The starting design was a 65-residue minibinder modelled against a bacterial protein containing a PD(D/E)XK endonuclease domain.

Target sequence: MGLTGEYAVASELCKRGYYAQLTLGNHKKTDLIVEYPLTESERRLFRVSVKSKTGRTWPKVTGIWEKGDLLVFVDFHKKLDDERPDFYVLNVKAWKKVARALQKTKNNGAKIDTTNTLHWEGWYGCSVGVEDVKHCKDSWPNERLRARRHKSRQLD

Starting design: SFDDMSPEEKLAEGVEMLAQFLAKSPNASKGVRSNVRDFFEFVLDEAKDIDSDDAKELRRLVAQL

In silico complex, binder last:
Amino acid sequence: MGLTGEYAVASELCKRGYYAQLTLGNHKKTDLIVEYPLTESERRLFRVSVKSKTGRTWPKVTGIWEKGDLLVFVDFHKKLDDERPDFYVLNVKAWKKVARALQKTKNNGAKIDTTNTLHWEGWYGCSVGVEDVKHCKDSWPNERLRARRHKSRQLD
Amino acid sequence: SFDDMSPEEKLAEGVEMLAQFLAKSPNASKGVRSNVRDFFEFVLDEAKDIDSDDAKELRRLVAQL
């Protein structure tokens, strides 16, 4: 199921003009490396982590922490074969807010580390439900608008 | 990593992980136990068609959460 979600996210990013590639290796924390050209000689790279579910909860979620990182939740729950999953897209700022809310409302006693991951003694990562991230539905980055502004500023 | 394992491998690793959690964290809060349960119920659901000793043992351990 995880690989299915990774391909689904890669498809959405490619549709939006990103060069998205799945990472190789079983030990990497990053599921996709994504490139977007800003100019003929400059590009931005993003790390993307993907979590997928067919049930009610994304379990054992770990955070993102570097500027440009994305965390994408993919929901296949109760989707028919001809239906698209739902996507919830978070940057680091958005994830930090969700993590703090989860700590306060559902996960009393959890600590948040430098990767913005909730943890306890003996357990690392936390459960996430749709209610926790629904405000981030389809919140894909808009690097085309950012690229146009960057190129415009470089012109005299 | 865990996500790259087959359902059978996840069951075996899950037994080890959950047994370790129960041994090291017998006084875990309700919140921690709920998060732990969600994870292993996900593992069991992915492996719902597998009736192995590992699946039976994992179910037994989840019941202790």

The binder leaned mainly on its second helix. Its V32 and N35 rested against target W120, and N35 also hydrogen-bonded to target N107 and S127. Binder D38 lay against target T57 and hydrogen-bonded to S127, while binder F39 and F42 covered a patch formed by target K53, P59 and K60. Target W123 was surrounded by binder V36, F39 and F40, along with F21 from the first helix.

Every structure and outcome here was computed, and none was measured in the laboratory. Each mutant was compared with the parent, meaning the best design up to that point.

The first mutant, S1V+N35Q+F39Q, scored far below the parent. It had no reliable pose, so its contacts could not be read. Binder S1 had only grazed the target, making the changes to N35's hydrogen bonds and F39's aromatic packing the likelier causes, though the edits were not separated.

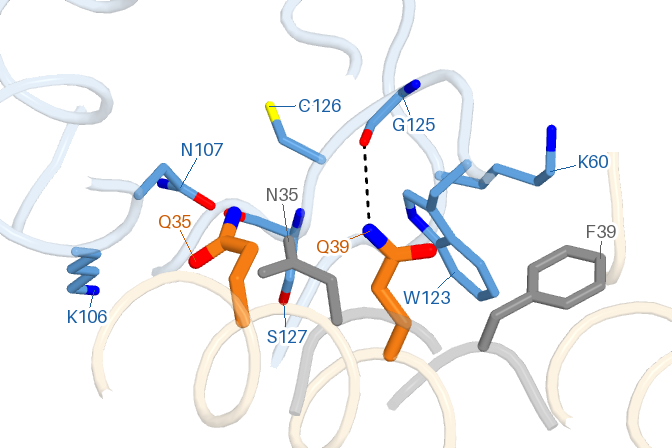
N35Q and F39Q near target K60, N107, W123 and S127, with old side chains in gray, new ones in orange and target residues in blue. The close-ups each come from a single predicted structure, whose polar contacts are dashed; the text counts only contacts that most of the models share.

M17Q+G31N+N35T was strongly disfavored by the calculation. Binder Q17, in the first helix, lost methionine's faint touch on target K60, while N31 gained packing on target K106. The shorter T35 kept its contacts with target W120 and S127 but missed N107. No single edit could be blamed.

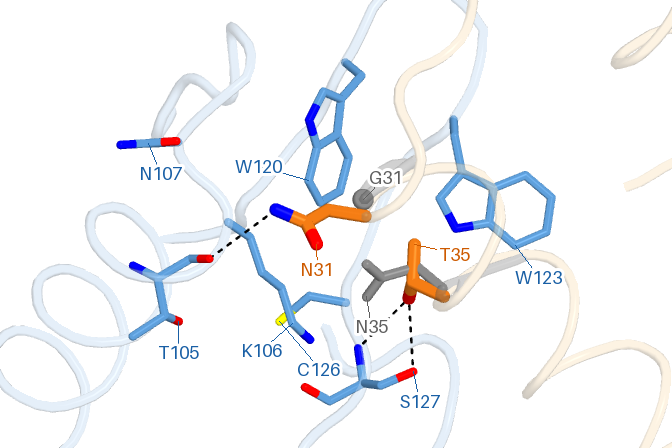
N35T and G31N beside target K106, N107, W120 and S127.

F21R+D38F+F40R underperformed badly in silico, and no dependable pose emerged. Two binder rings that had flanked target W123 became charged, and the aspartate bonded to target S127 became a ring unable to replace that bond. Any of these could have unsettled the interface.

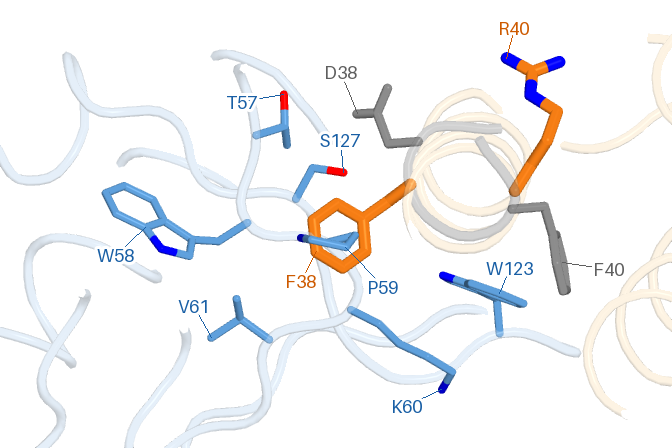
D38F and F40R, overlaid on the parent's pose, near target T57, W123 and S127.

D4T+V36T+F40I scored below the parent. Binder T4 brushed target N26 as the aspartate had, and T36 still met target W123, but I40 no longer reached that tryptophan. New contacts, from binder V32 and N35 to W123 and from binder D45 to the target G55 backbone, did not compensate. Losing a ring and adding a hydroxyl beside the tryptophan were both plausible costs.

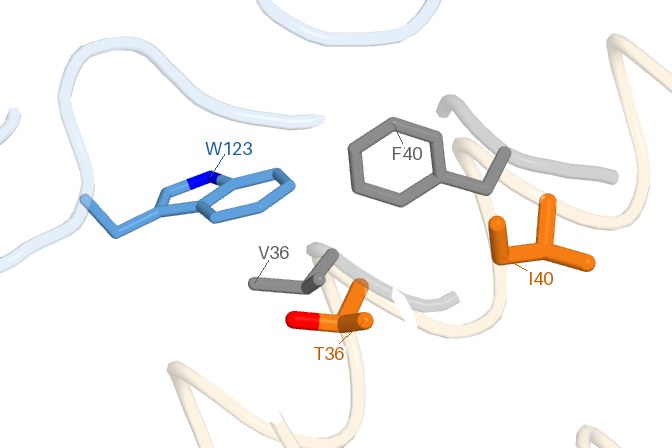
V36T and F40I next to target W123.

On its own, D38E fell far below the parent. The glutamate still hydrogen-bonded to target S127 but no longer packed on T57. Since the charge was unchanged, the result suggested that this site had little tolerance for an extra methylene.

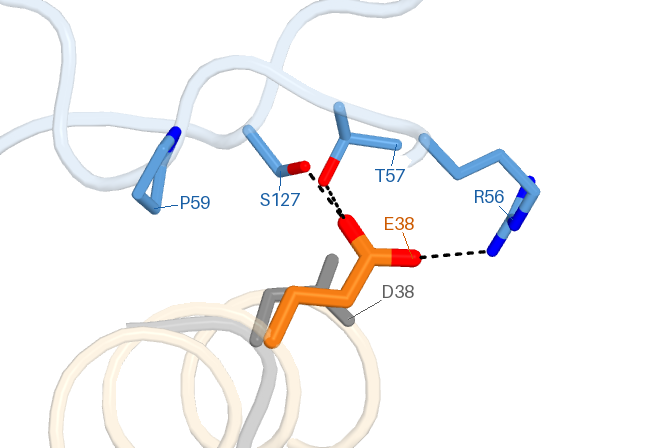
D38E with target T57 and S127.

D4R outperformed the parent in silico. In the binder's N-terminal loop, aspartate had hardly reached the target. Arginine packed on target L3, formed a salt bridge with E6, and hydrogen-bonded to the T23 side chain and the backbones of T23, L24 and D31. Its long chain and multiple donors apparently suited this cluster of oxygen atoms, creating an anchor away from the helices. Neighboring binder D3 also gained a salt bridge with target K51. This mutant became the parent.

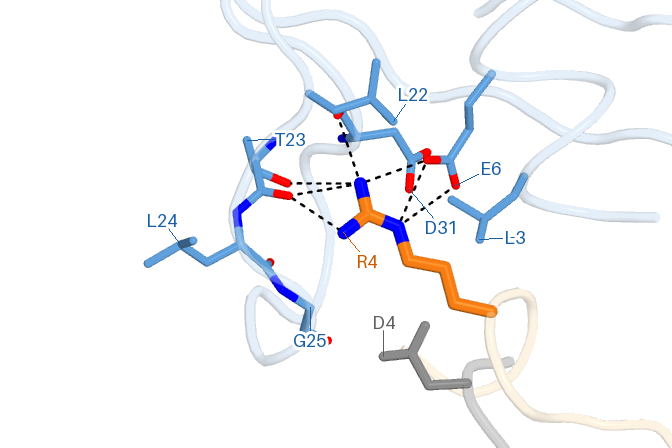
D4R among target L3, E6, T23, L24 and D31.

The calculation heavily disfavored S1W+M17D+F21L. Binder W1 gained packing on target N26 and a backbone hydrogen bond with H27. However, D17 lost the packing that methionine made on target K60 in this parent, and L21 kept target W123 but lost G122. The thinner nonpolar contact from the first helix may have outweighed the gains at the terminus.

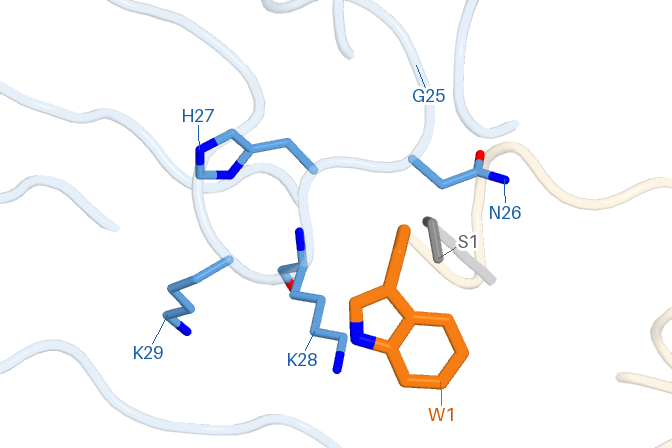
S1W beside target G25, N26 and H27.

V32A scored about level with the parent and was not kept. Alanine still touched target W120, so valine's extra methyl groups seemed to contribute little at this spot on the second helix.

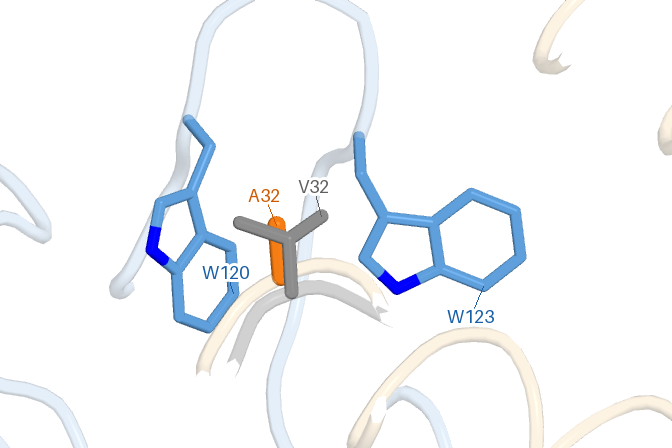
V32A near target W120 and W123.

D3F+D38H+F40L landed far below the parent. Binder F3 exchanged the salt bridge with target K51 for packing on P59, and L40 lost hold of target W123. H38 touched target T57 and kept the S127 hydrogen bond, and several contacts appeared elsewhere, including a salt bridge from binder R4 to target D31. Added contacts evidently did not guarantee a better design, although the cost could not be assigned to one edit.

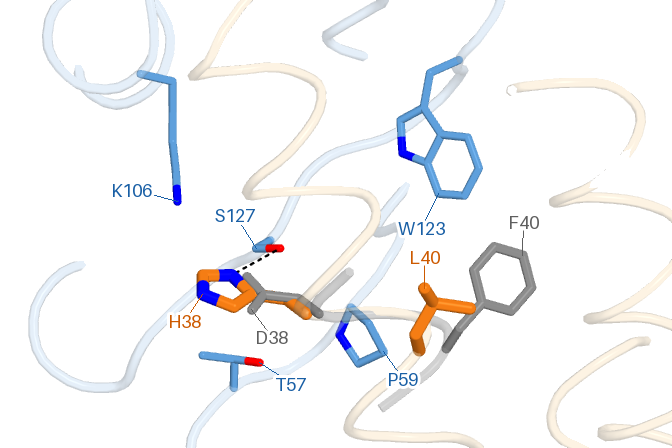
D38H and F40L near target T57, W123 and S127.

The single edit N35K underperformed by a wide margin. Lysine stayed against target W120 but lost the hydrogen bonds to N107 and S127. The damage spread along the helix, as binder D38 let go of target S127 and binder F42 left target K53. Lysine cannot accept hydrogen bonds, and its positive charge may also have been unwelcome near target K106.

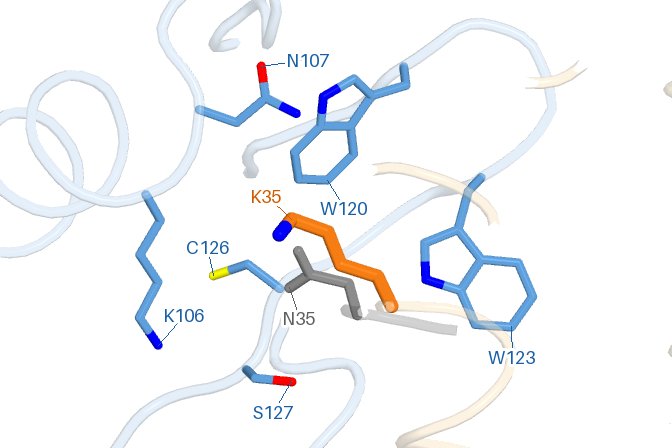
N35K near target K106, N107, W120 and S127.

F39A was disfavored by the calculation. The phenylalanine had spanned target P59, K60 and W123, whereas alanine reached only W123. A broad side chain seemed necessary to bridge these surfaces, and small gains elsewhere did not make up for it.

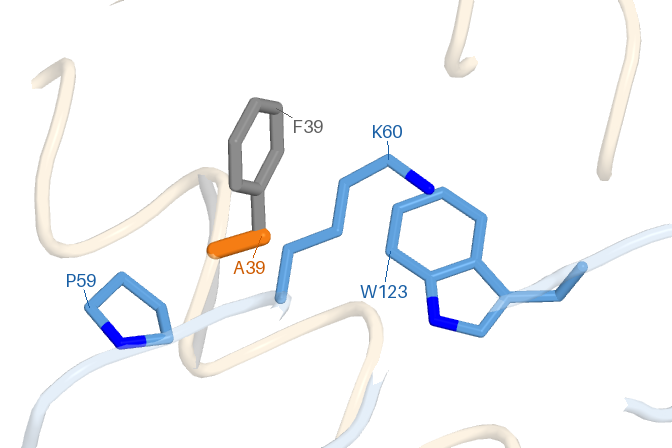
F39A facing target P59, K60 and W123.

S25Y left the prediction essentially unchanged. In the loop between the binder's helices, tyrosine lay against target E121 and G122, which serine had only skimmed. That extra packing brought no clear benefit by itself, and the parent stayed.

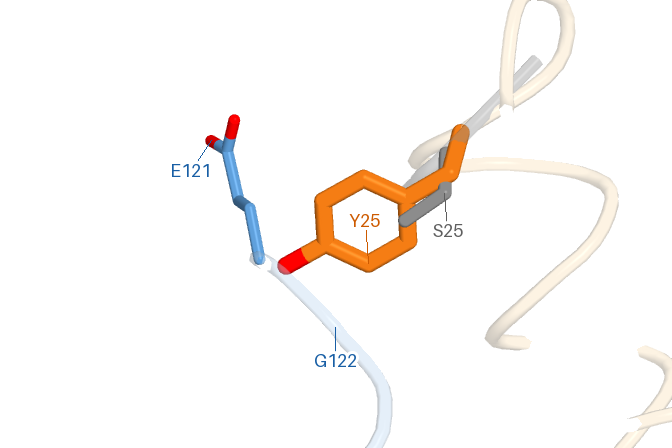
S25Y beside target E121 and G122.

S1Y+D3W+E46A scored far below the parent. Binder Y1 packed on target N26, but W3 gave up the K51 salt bridge for a marginal touch on target P59 and K60. A46 lost glutamate's hydrogen bond to the target M1 backbone, and binder R4 lost its bond to the target D31 backbone. Trading directional polar contacts for loose aromatic ones probably hurt.

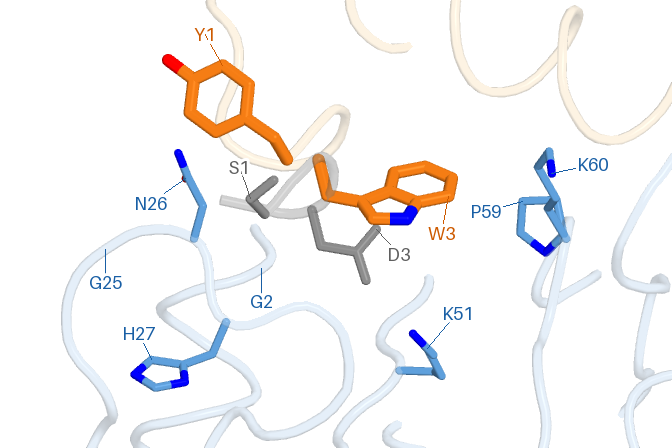
D3W and S1Y near target N26, K51, P59 and K60.

N35E performed on a par with the parent and was not carried forward. Glutamate kept target W120 and the S127 hydrogen bonds, added packing on C126, and formed a salt bridge with K106. The N107 bond disappeared, as did binder D38's packing on S127, so gains and losses may have cancelled. The contrast with lysine suggested that this site accommodated negative charge much better than positive.

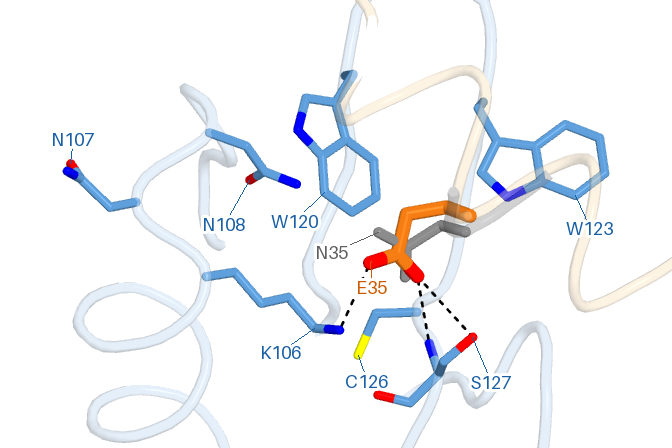
N35E among target K106, N107, W120, C126 and S127.

F21L underperformed in silico. Leucine touched the same target residues, G122 and W123, so the contacts alone did not explain the drop. A flat aromatic ring may simply have fitted there more closely than a branched chain.

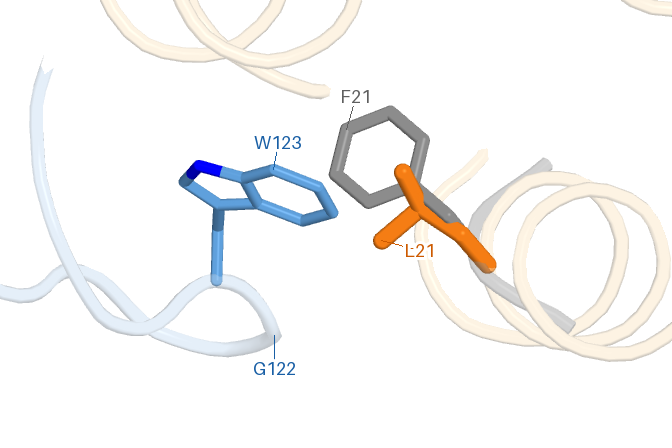
F21L against target G122 and W123.

S25Y+N35E+V36A scored above the parent and replaced it. Binder Y25 again packed on target E121 and G122. E35 again paired with target K106 and bonded to S127, and now also reached W123, which the smaller A36 still touched. S25Y and N35E had each been neutral alone, so one possibility was that trimming position 36 let its neighbors settle around the tryptophan. V36A was never tested alone, however, and the gain belonged to the combination.

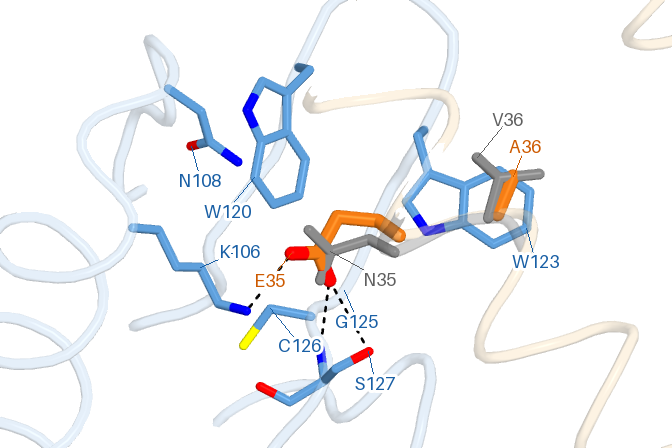
N35E and V36A near target K106, W120, W123 and S127.

The best design overall carried D4R+S25Y+N35E+V36A. It scored far above the starting design, with a confidently predicted interface.

Final design: SFDRMSPEEKLAEGVEMLAQFLAKYPNASKGVRSEARDFFEFVLDEAKDIDSDDAKELRRLVAQL

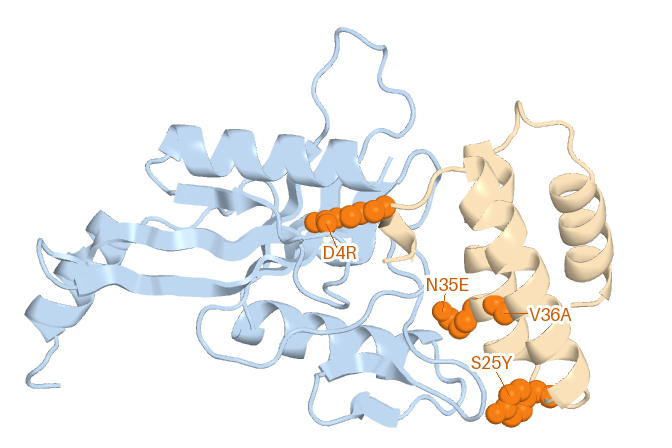
The whole final complex, with the target in pale blue, the binder in pale orange and side chains that differ from the start as orange spheres.

For this target, the predictions favored a binder that combined aromatic packing with well-placed polar anchors. Phenylalanine was preferred at binder position 21, against target G122 and W123, and at 39, across target P59, K60 and W123. Binder F40 was worth keeping, since smaller aliphatic replacements lost W123, though they were tested only alongside other edits. Binder F42 covered target K53 and P59 but was never varied.

Among polar positions, the calculation favored arginine at binder 4, reaching target E6 and nearby backbone oxygens, and aspartate at 38, bonded to target S127. Position 35 suited asparagine or glutamate, which could also bond to S127. Glutamate did best together with tyrosine at 25 and alanine at 36, while position 32 tolerated a small side chain. The changes to avoid were lysine at 35, a longer or bulkier residue at 38, removal of the rings around target W123 and, less certainly, aromatics in place of binder D3 and its salt bridge to target K51.